Binding a helix and loop of a bacterial cupin protein

How can a small protein hold a surface where greasy side chains alternate with acids? The site on this target, a bacterial cupin type-2 domain-containing protein, includes a helical stretch whose alanines, methionine and leucine lie among glutamates and aspartate. A nearby loop offers another aspartate and exposed backbone. A binder has to cover the nonpolar patches while leaving polar groups with water or a suitable partner.

The target sequence is: MFKDDIKKLAKENDNFRKVLHTGEYSQVVLMSLLPGEEIGEEIHPQTDQILVFVDGEGEAVINGVSEKFEEHDSVFVPAGTKHNFINTGDEDLKLFTVYAPAHHPDGTIHKTKEDAEKAENEMELAQKSADDSLENM

The starting design, a helical minibinder of 89 residues, is: SEEEIEREKKINDIALVQRAISIAEDGLEQAKNADDEKQIAKLKLQKAKLEQLLKKMELVFGEKDYEKFKGFFKEAMYAVKELVKIIRQ

The two are predicted to dock like this:
């Protein structure tokens, strides 16, 4: 059984991304964005995502349409929907999010957005390099 | 020269395997954070396989016949693809 004060954990979290709990059908992730930072434009073809903003304010961009959000707002992003979230405030934006089903490897912690981007880039490069090497043999 | 080109290719191939080992180490850290014993076991196995293949590649690095080195590198690239799959799942 997983039980915790997720709102408190999200407020205390300083990592850009931290997977808190991965179940069979859903995943809880904490996020913290610096002022001006954004999660980045994404589409999750087979995963719904619910974001719950705990501290701060920002802008949600859903299929190119912008809408402001603030503390206590929640946004539901259906699978296949182009989305981004931007911290437009002066302070860190604190949130937790639920993916259904899970999207990130369990135990993932990215201290900064740069760390998250580097990790993804390294994985993509490794995959491409292996594919290219094997294709040329 | 052909010898210099082949040597640089071997150096680059070794670097690819070394990078993959670093990725496996990062994956192990994540799996330990999650206390995921099954994932830890999978990643330890893949890391060990890549390390063994790296040693074999290094041992035959200076040999004129490229075929042994190429064979070990091919095995390593299949192990890299499996590693990425394990981490992303």
């Amino acid at each position: 059984m997983f039980k915790d004060d997720i709102k408190k954990l999200a407020k205390e979290n300083d990592n850009f991304r931290k997977v808190l709990h991965t179940g069979e059908y859903s995943q809880v992730v904490l996020m913290s964005l610096l002022p001006g930072e954004e999660i980045g434009e994404e589409i999750h073809p087979q995963t719904d995502q619910i974001l719950v903003f705990v501290d701060g304010e920002g802008e949600a961009v859903i299929n190119g349409v912008s809408e402001k959000f603030e503390e206590h707002d929640s946004v539901f992003v259906p699978a296949g929907t182009k989305h981004n979230f931007i911290n437009t405030g002066d302070e860190d934006l604190k949130l937790f999010t639920v993916y259904a089903p899970a999207h990130h490897p369990d135990g993932t912690i990215h201290k900064t957005k740069e760390d998250a981007e580097k990790a993804e880039n390294e994985m993509e490069l490794a995959q491409k390099s292996a594919d290219d090497s094997l294709e040329n043999m | 020269s052909e010898e210099e080109i082949e040597r640089e290719k071997k150096i680059n191939d070794i670097a690819l395997v070394q990078r993959a080992i670093s990725i496996a180490e990062d994956g192990l850290e994540q799996a330990k954070n999650a206390d995921d014993e099954k994932q830890i076991a999978k990643l330890k196995l893949q890391k060990a396989k890549l390390e063994q293949l790296l040693k074999k590649m290094e041992l035959v690095f200076g040999e004129k016949d490229y075929e042994k080195f190429k064979g070990f590198f091919k095995e390593a690239m299949y192990a890299v693809k499996e590693l990425v799959k394990i981490i992303r799942q």

All structures and outcomes here are model predictions, and experiments might show something different. Each step makes one or more swaps in the working design, meaning the best design so far. Residues numbered up to 89 are the binder's, and those above 100 are the target's.

1. What does A34->N/V80->W do, given that A34 in binder helix 1 rests against target D106, and V80 in helix 3 against A126 and A130? The pair is predicted to destabilize the complex greatly and is dropped. No reliable bound arrangement emerges. Tryptophan may be too large to fit against the target's alanines, although the asparagine could also be responsible.

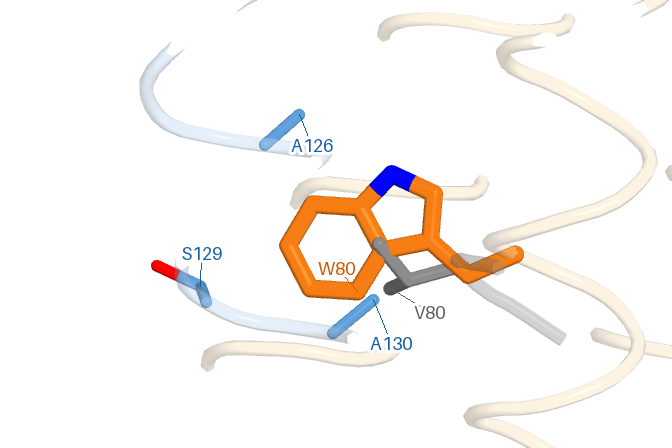
V80->W is shown with target A126, S129 and A130, with the old side chain gray, the new one orange and target residues blue. In every panel, a dashed line is a polar contact in that particular model; the text counts only contacts that most of the models share.

2. Binder K81, in helix 3, lies against target A130 and forms a salt bridge with D131, so what follows from K81->A? The modelled interaction gets much weaker, and lysine stays. The variant cannot be placed on the target with confidence. Alanine gives up both the charge and most of the carbon chain, and it plausibly leaves too little side chain to cover A130.

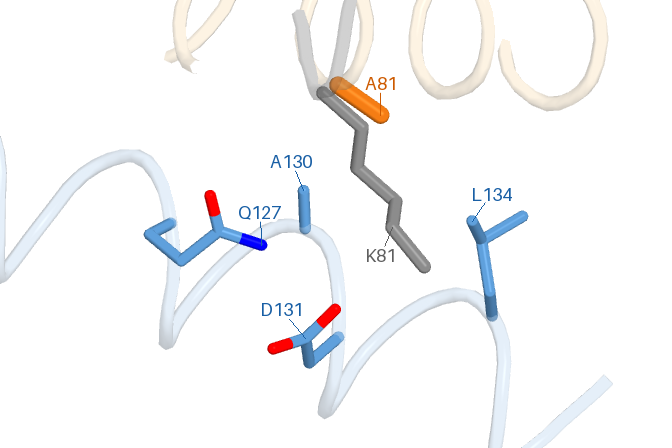
K81->A is overlaid on the earlier design's pose, with target Q127, A130, D131 and L134.

3. How does K74->W fare, where the helix 3 lysine touches the target's last residue, M137? It is strongly disfavored by the calculation and is set aside. The binder's position becomes too uncertain to read contacts from. Aromatic rings often pair well with methionine, but a broad, rigid indole may not fit where the flexible lysine does.

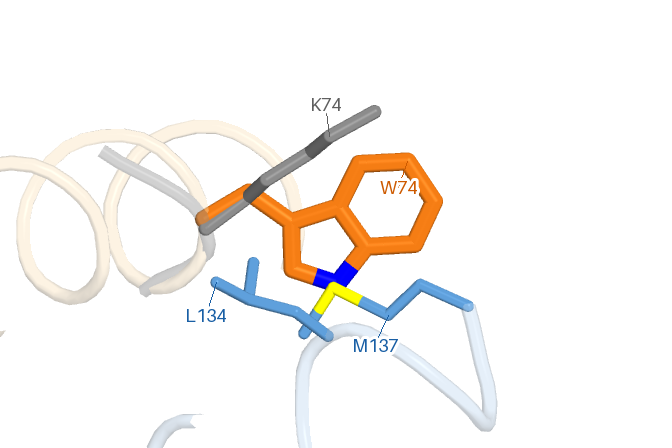
K74->W is overlaid on the earlier design's pose, with target L134 and M137.

4. What comes of R19->K in helix 1, where the arginine only grazes target L125? Predicted affinity is about the same, so R19 remains. The lysine forms a salt bridge with target E122, and binder V84 gains contact with Q127. The new ion pair may repay little more than the cost of taking water away from its charges.

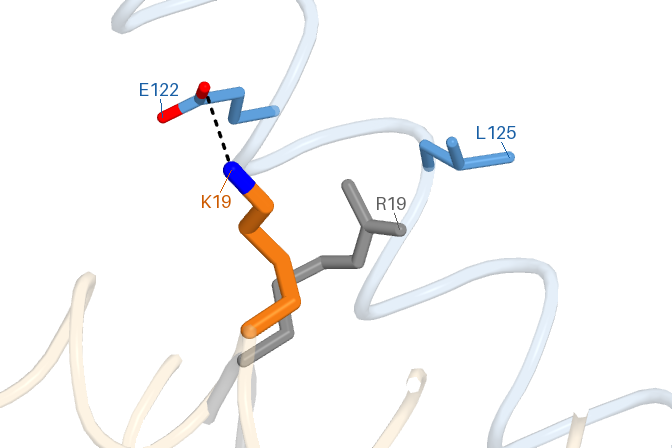
R19->K is shown with target E122 and L125.

5. Binder N33, in helix 1, touches target G107 and hydrogen bonds to its backbone, while V84 in helix 3 meets M123. What is the effect of N33->Q/V84->I? The modelled interface deteriorates sharply, and neither swap is kept. Q33 loses the hydrogen bond and merely skims G107 and I109, while I84 lies against A126 and Q127. Binder I23 gains M123, and binder D36 comes close to the like charge of D106. The lost bond, that repulsion or the extra bulk at 84 could each contribute.

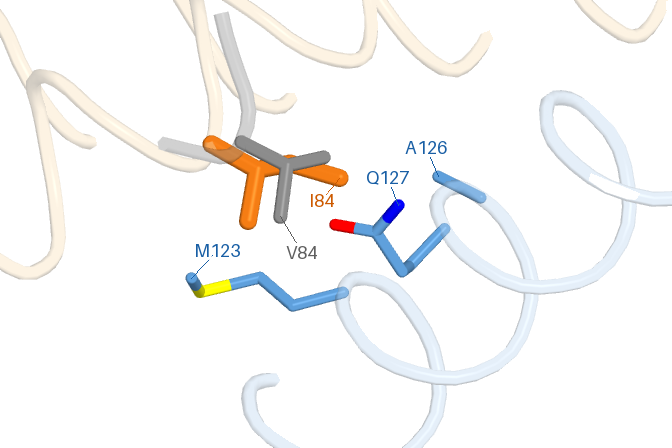
V84->I is shown with target M123, A126 and Q127.

6. Does Y78->F matter, when this helix 3 tyrosine leans on target L134? The calculation shows no real preference, and tyrosine stays. Phenylalanine makes the same contact with L134, which suggests that the hydroxyl adds little.

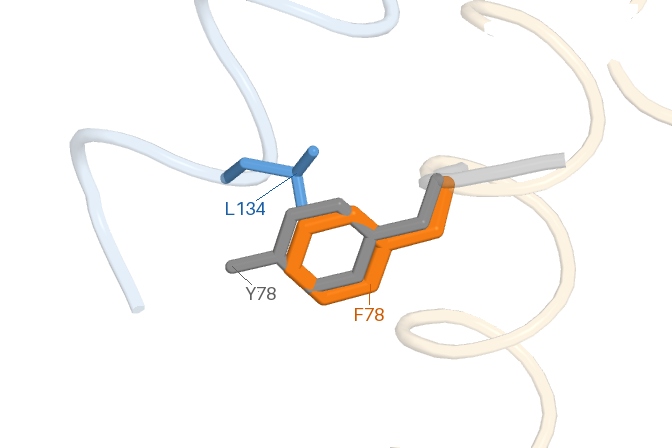
Y78->F is shown with target L134.

7. What happens with Q39->K in helix 2, where the glutamine has no lasting contact with the target? The swap is expected to enhance affinity, and it enters the working design. K39 only brushes target P105, so direct contacts hardly explain the result. One possibility is that its positive charge is drawn toward the neighboring D106.

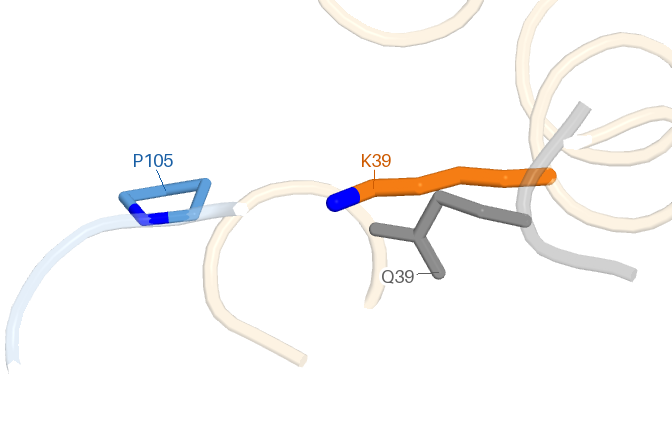
Q39->K is shown with target P105.

8. D36, in a binder loop, has no consistent target partner, whereas F73 in helix 3 sits against S133 and M137. How does D36->N/F73->A turn out? The modelled interface improves, and both swaps are carried forward. N36 hydrogen bonds to target D106, and A73 scarcely reaches M137. Elsewhere, binder D13 gains a hydrogen bond to S133, L16 meets A130 and I23 meets M123, while N33 lets go of G107 and R88 of M123. An amide probably suits D106 better than another acid does, and removing the ring may let the helices settle differently, but the effects cannot be separated.

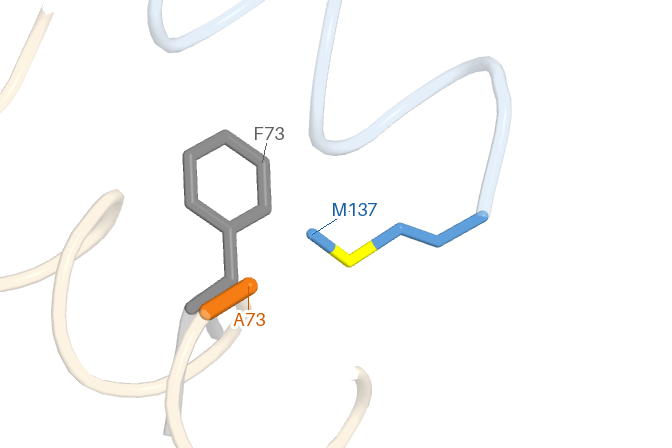
F73->A is shown with target M137, with the old binder overlaid on the new pose.

9. What does L45->A change, at a helix 2 position with no persistent target contact? The modelled interaction is essentially unchanged, and leucine is retained. Alanine also stays clear of the target, and the binder apparently tolerates the smaller side chain.

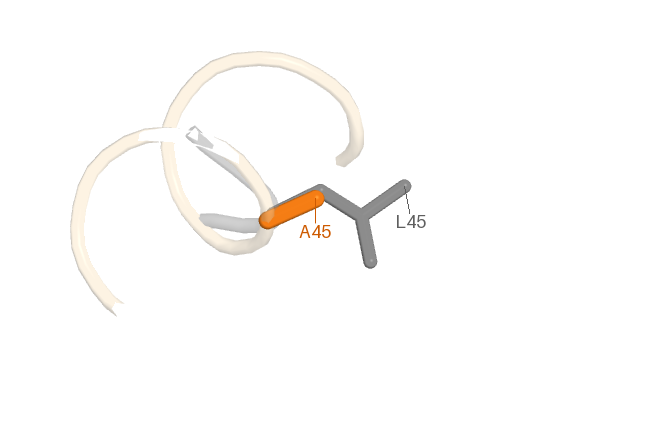
L45->A is shown, with no target residue near enough to draw.

10. In helix 3, K74 touches target M137 and Y78 touches L134, so where does K74->V/Y78->V lead? Expected affinity holds about level, and the working design stays as it is. V74 still meets M137, binder A73 now rests against it too, and V78 loses L134. The ring at 78 seems dispensable, unless the changes around M137 offset its loss.

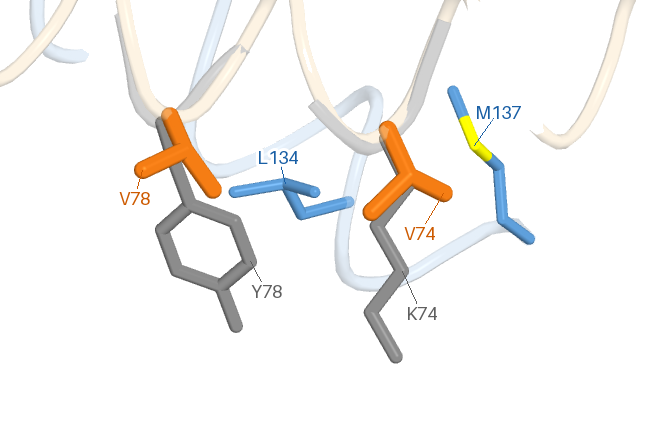
K74->V/Y78->V is shown with target L134 and M137.

11. What results from K74->M/K81->N, which replaces both the lysine on target M137 and the lysine on A130 and D131? This combination is predicted to destabilize the complex severely and is discarded. M74 reaches L134 as well as M137. N81 hydrogen bonds to D131 but gives up the salt bridge and the contact with A130. As with alanine in step 2, a short side chain at 81 may leave A130 uncovered, though M74 could share the blame.

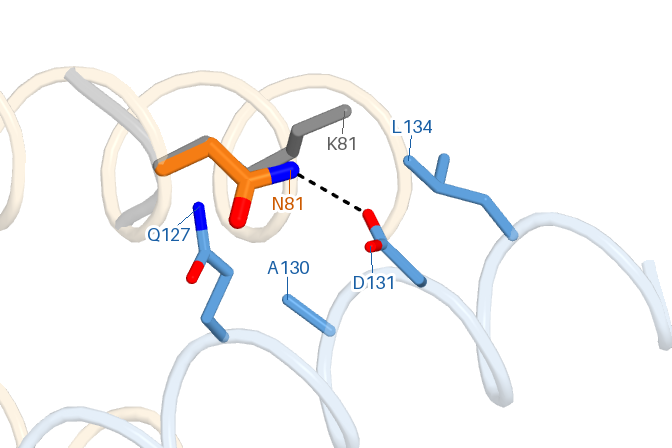
K81->N is shown with target Q127, A130, D131 and L134.

12. How does K81->I compare, starting from the same lysine contacts with target A130 and D131? The predicted stability of the complex hardly moves, and K81 stays. Isoleucine keeps the contact with A130 and has no salt bridge. Taken with the alanine and asparagine variants, this suggests that nonpolar bulk against A130 matters more here than charge.

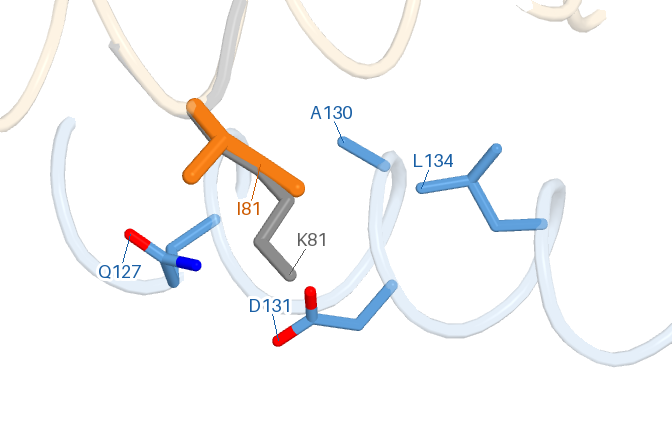
K81->I is shown with target Q127, A130, D131 and L134.

13. Q30, in helix 1, now lies along target G107 and T108 and hydrogen bonds to the backbone of I109. What does Q30->L bring? It is expected to reduce affinity, so glutamine remains. Leucine keeps only the contact with G107. Its hydrocarbon side chain cannot hydrogen bond, which probably makes it a poorer partner for exposed backbone.

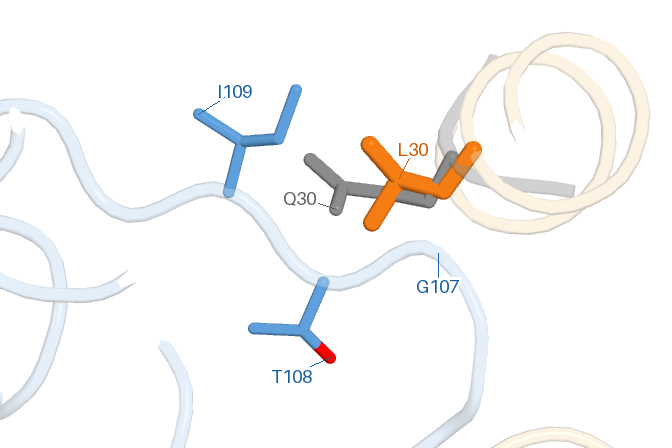
Q30->L is shown with target G107, T108 and I109.

14. What is the consequence of K70->G, where the helix 3 lysine rests on target M137? The modelled interface is about as good as before, and the swap is not adopted. Glycine makes only glancing contact with M137, so the lysine's contact with this terminal residue seems to be worth little.

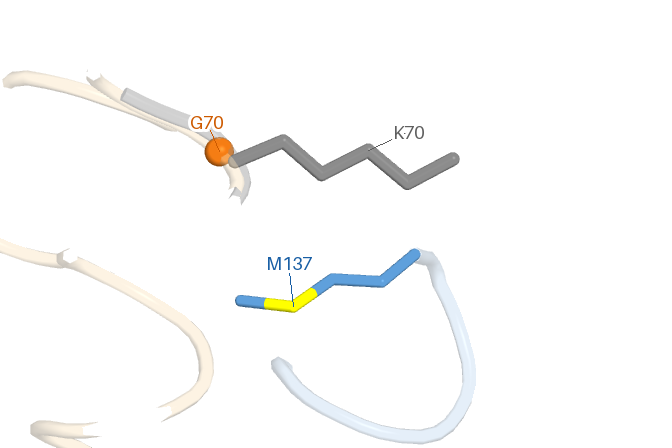
K70->G is shown with target M137.

15. And what of K70->I, which replaces that same lysine on M137 with a branched hydrocarbon? The calculation is again indifferent, and K70 is kept. Isoleucine hardly reaches M137, consistent with a position at the rim of the interface where side chain identity has little influence.

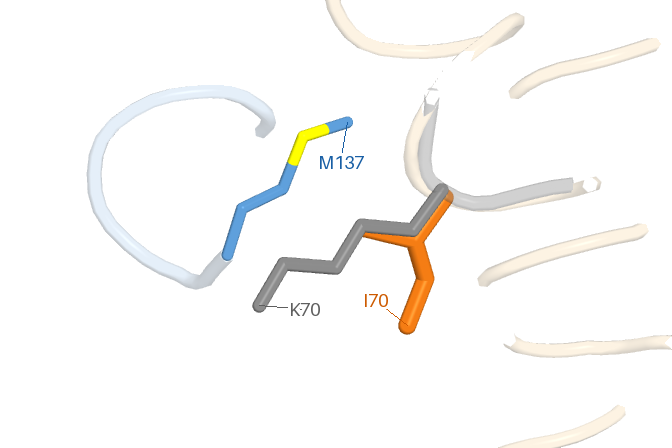
K70->I is shown with target M137.

16. I23, in helix 1, currently sits against target M123, so how does I23->M play out? The modelled interaction gets stronger, and M23 joins the working design. It spans target E122, M123 and A126, while binder R88 regains contact with M123 and I87 loses it. The longer, unbranched side chain can probably follow the surface of the target helix more closely than isoleucine can.

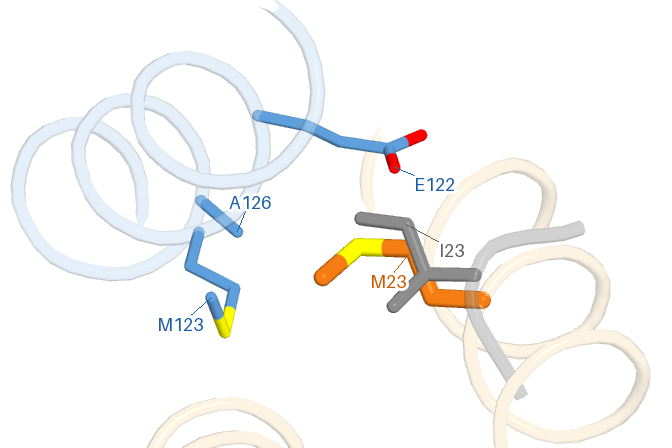
I23->M is shown with target E122, M123 and A126.

17. By now binder K39 hydrogen bonds to the backbone of target D106, and V84 lightly touches M123, A126 and Q127. What does K39->R/V84->L do? The pair is disfavored by the calculation and is left out. R39 loses the hydrogen bond and just grazes P105 and D106. L84 presses more fully on the valine's neighbors, binder I87 regains M123, R88 hydrogen bonds to Q127, and D26 is no longer near the like charge of E122. However, V80 loses A126 and A130. Leucine may prop the helices apart, or the lost loop bond may outweigh the gains.

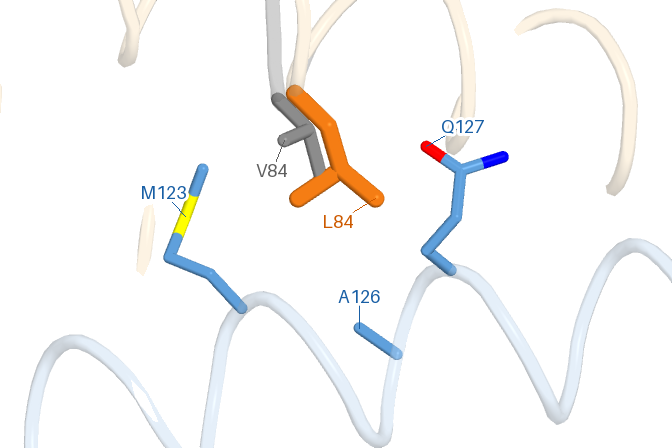
V84->L is shown with target M123, A126 and Q127.

18. In helix 1, L16 covers target A126, S129 and A130, and M23 covers E122, M123 and A126. What follows from L16->W/M23->N? A large reduction in affinity is expected, and both swaps are rejected. No dependable pose is obtained, so the new contacts are unknown. Tryptophan may crowd the target helix, asparagine may put a polar group where nonpolar contact is needed, or both may happen.

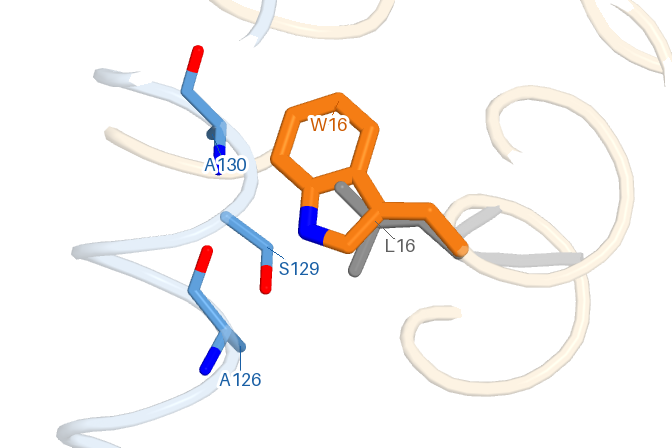
L16->W is overlaid on the earlier design's pose, with target A126, S129 and A130.

19. How does the complex respond to M77->H, where the helix 3 methionine nestles among target A130, S133 and L134? The modelled interface deteriorates, and methionine stays. Histidine keeps those neighbors and adds M137, but binder D13 loses its hydrogen bond to S133. A rigid, polar ring probably suits this largely nonpolar patch less well than a flexible thioether.

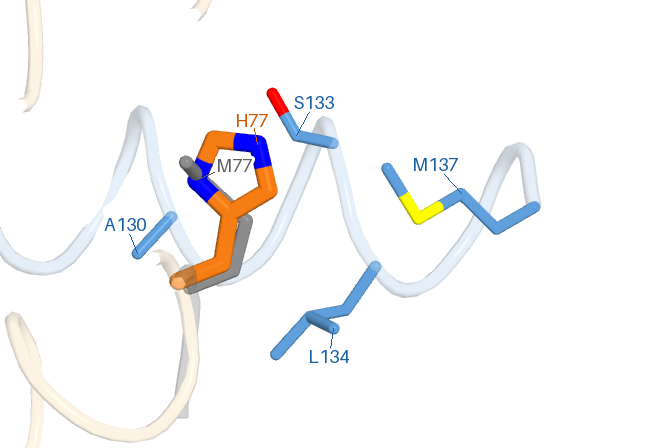
M77->H is shown with target A130, S133, L134 and M137.

The best design overall is the working design from step 16. It carries I23->M/D36->N/Q39->K/F73->A and is strongly favored over the start by the calculation.

Its sequence is: SEEEIEREKKINDIALVQRAISMAEDGLEQAKNADNEKKIAKLKLQKAKLEQLLKKMELVFGEKDYEKFKGFAKEAMYAVKELVKIIRQ

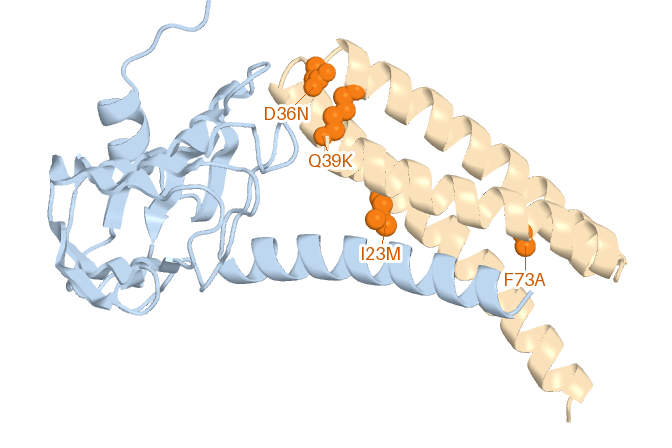
The whole final complex is shown with the target pale blue, the binder pale orange and the side chains that differ from the start as orange spheres.

What, then, does this target want from a binder? Along its helix, the predictions favor aliphatic side chains of moderate size. Binder L16, M23, M77 and V80 cover the strip from target M123 through A126 and A130 to L134, with methionine preferred over isoleucine at 23 and over histidine at 77. Position 81 appears to need enough hydrocarbon to reach A130, which either lysine or isoleucine supplies. In the final model, polar contacts flank this strip: binder R19, K81 and R88 form salt bridges with E122, D131 and E120, respectively, and D13 hydrogen bonds to S133.

At the target loop, the predictions favor neutral or positive hydrogen bond donors: glutamine at 30 beside G107, and asparagine at 36 and lysine at 39 on D106. The support for N36 is shared with the small alanine at 73, since they are tested only together. Positions 45, 70 and 78 tolerate the replacements tried.

The calculation argues against alanine at 81, leucine at 30, histidine at 77 and tryptophan at 74. With less certainty, because the swaps come in pairs, it also discourages tryptophan at 16 or 80, asparagine at 23 or 81, and extra bulk at 84. An added contact or salt bridge does not by itself raise predicted affinity, and the favored designs keep a close fit over the target's alanines while offering polar partners to its loop.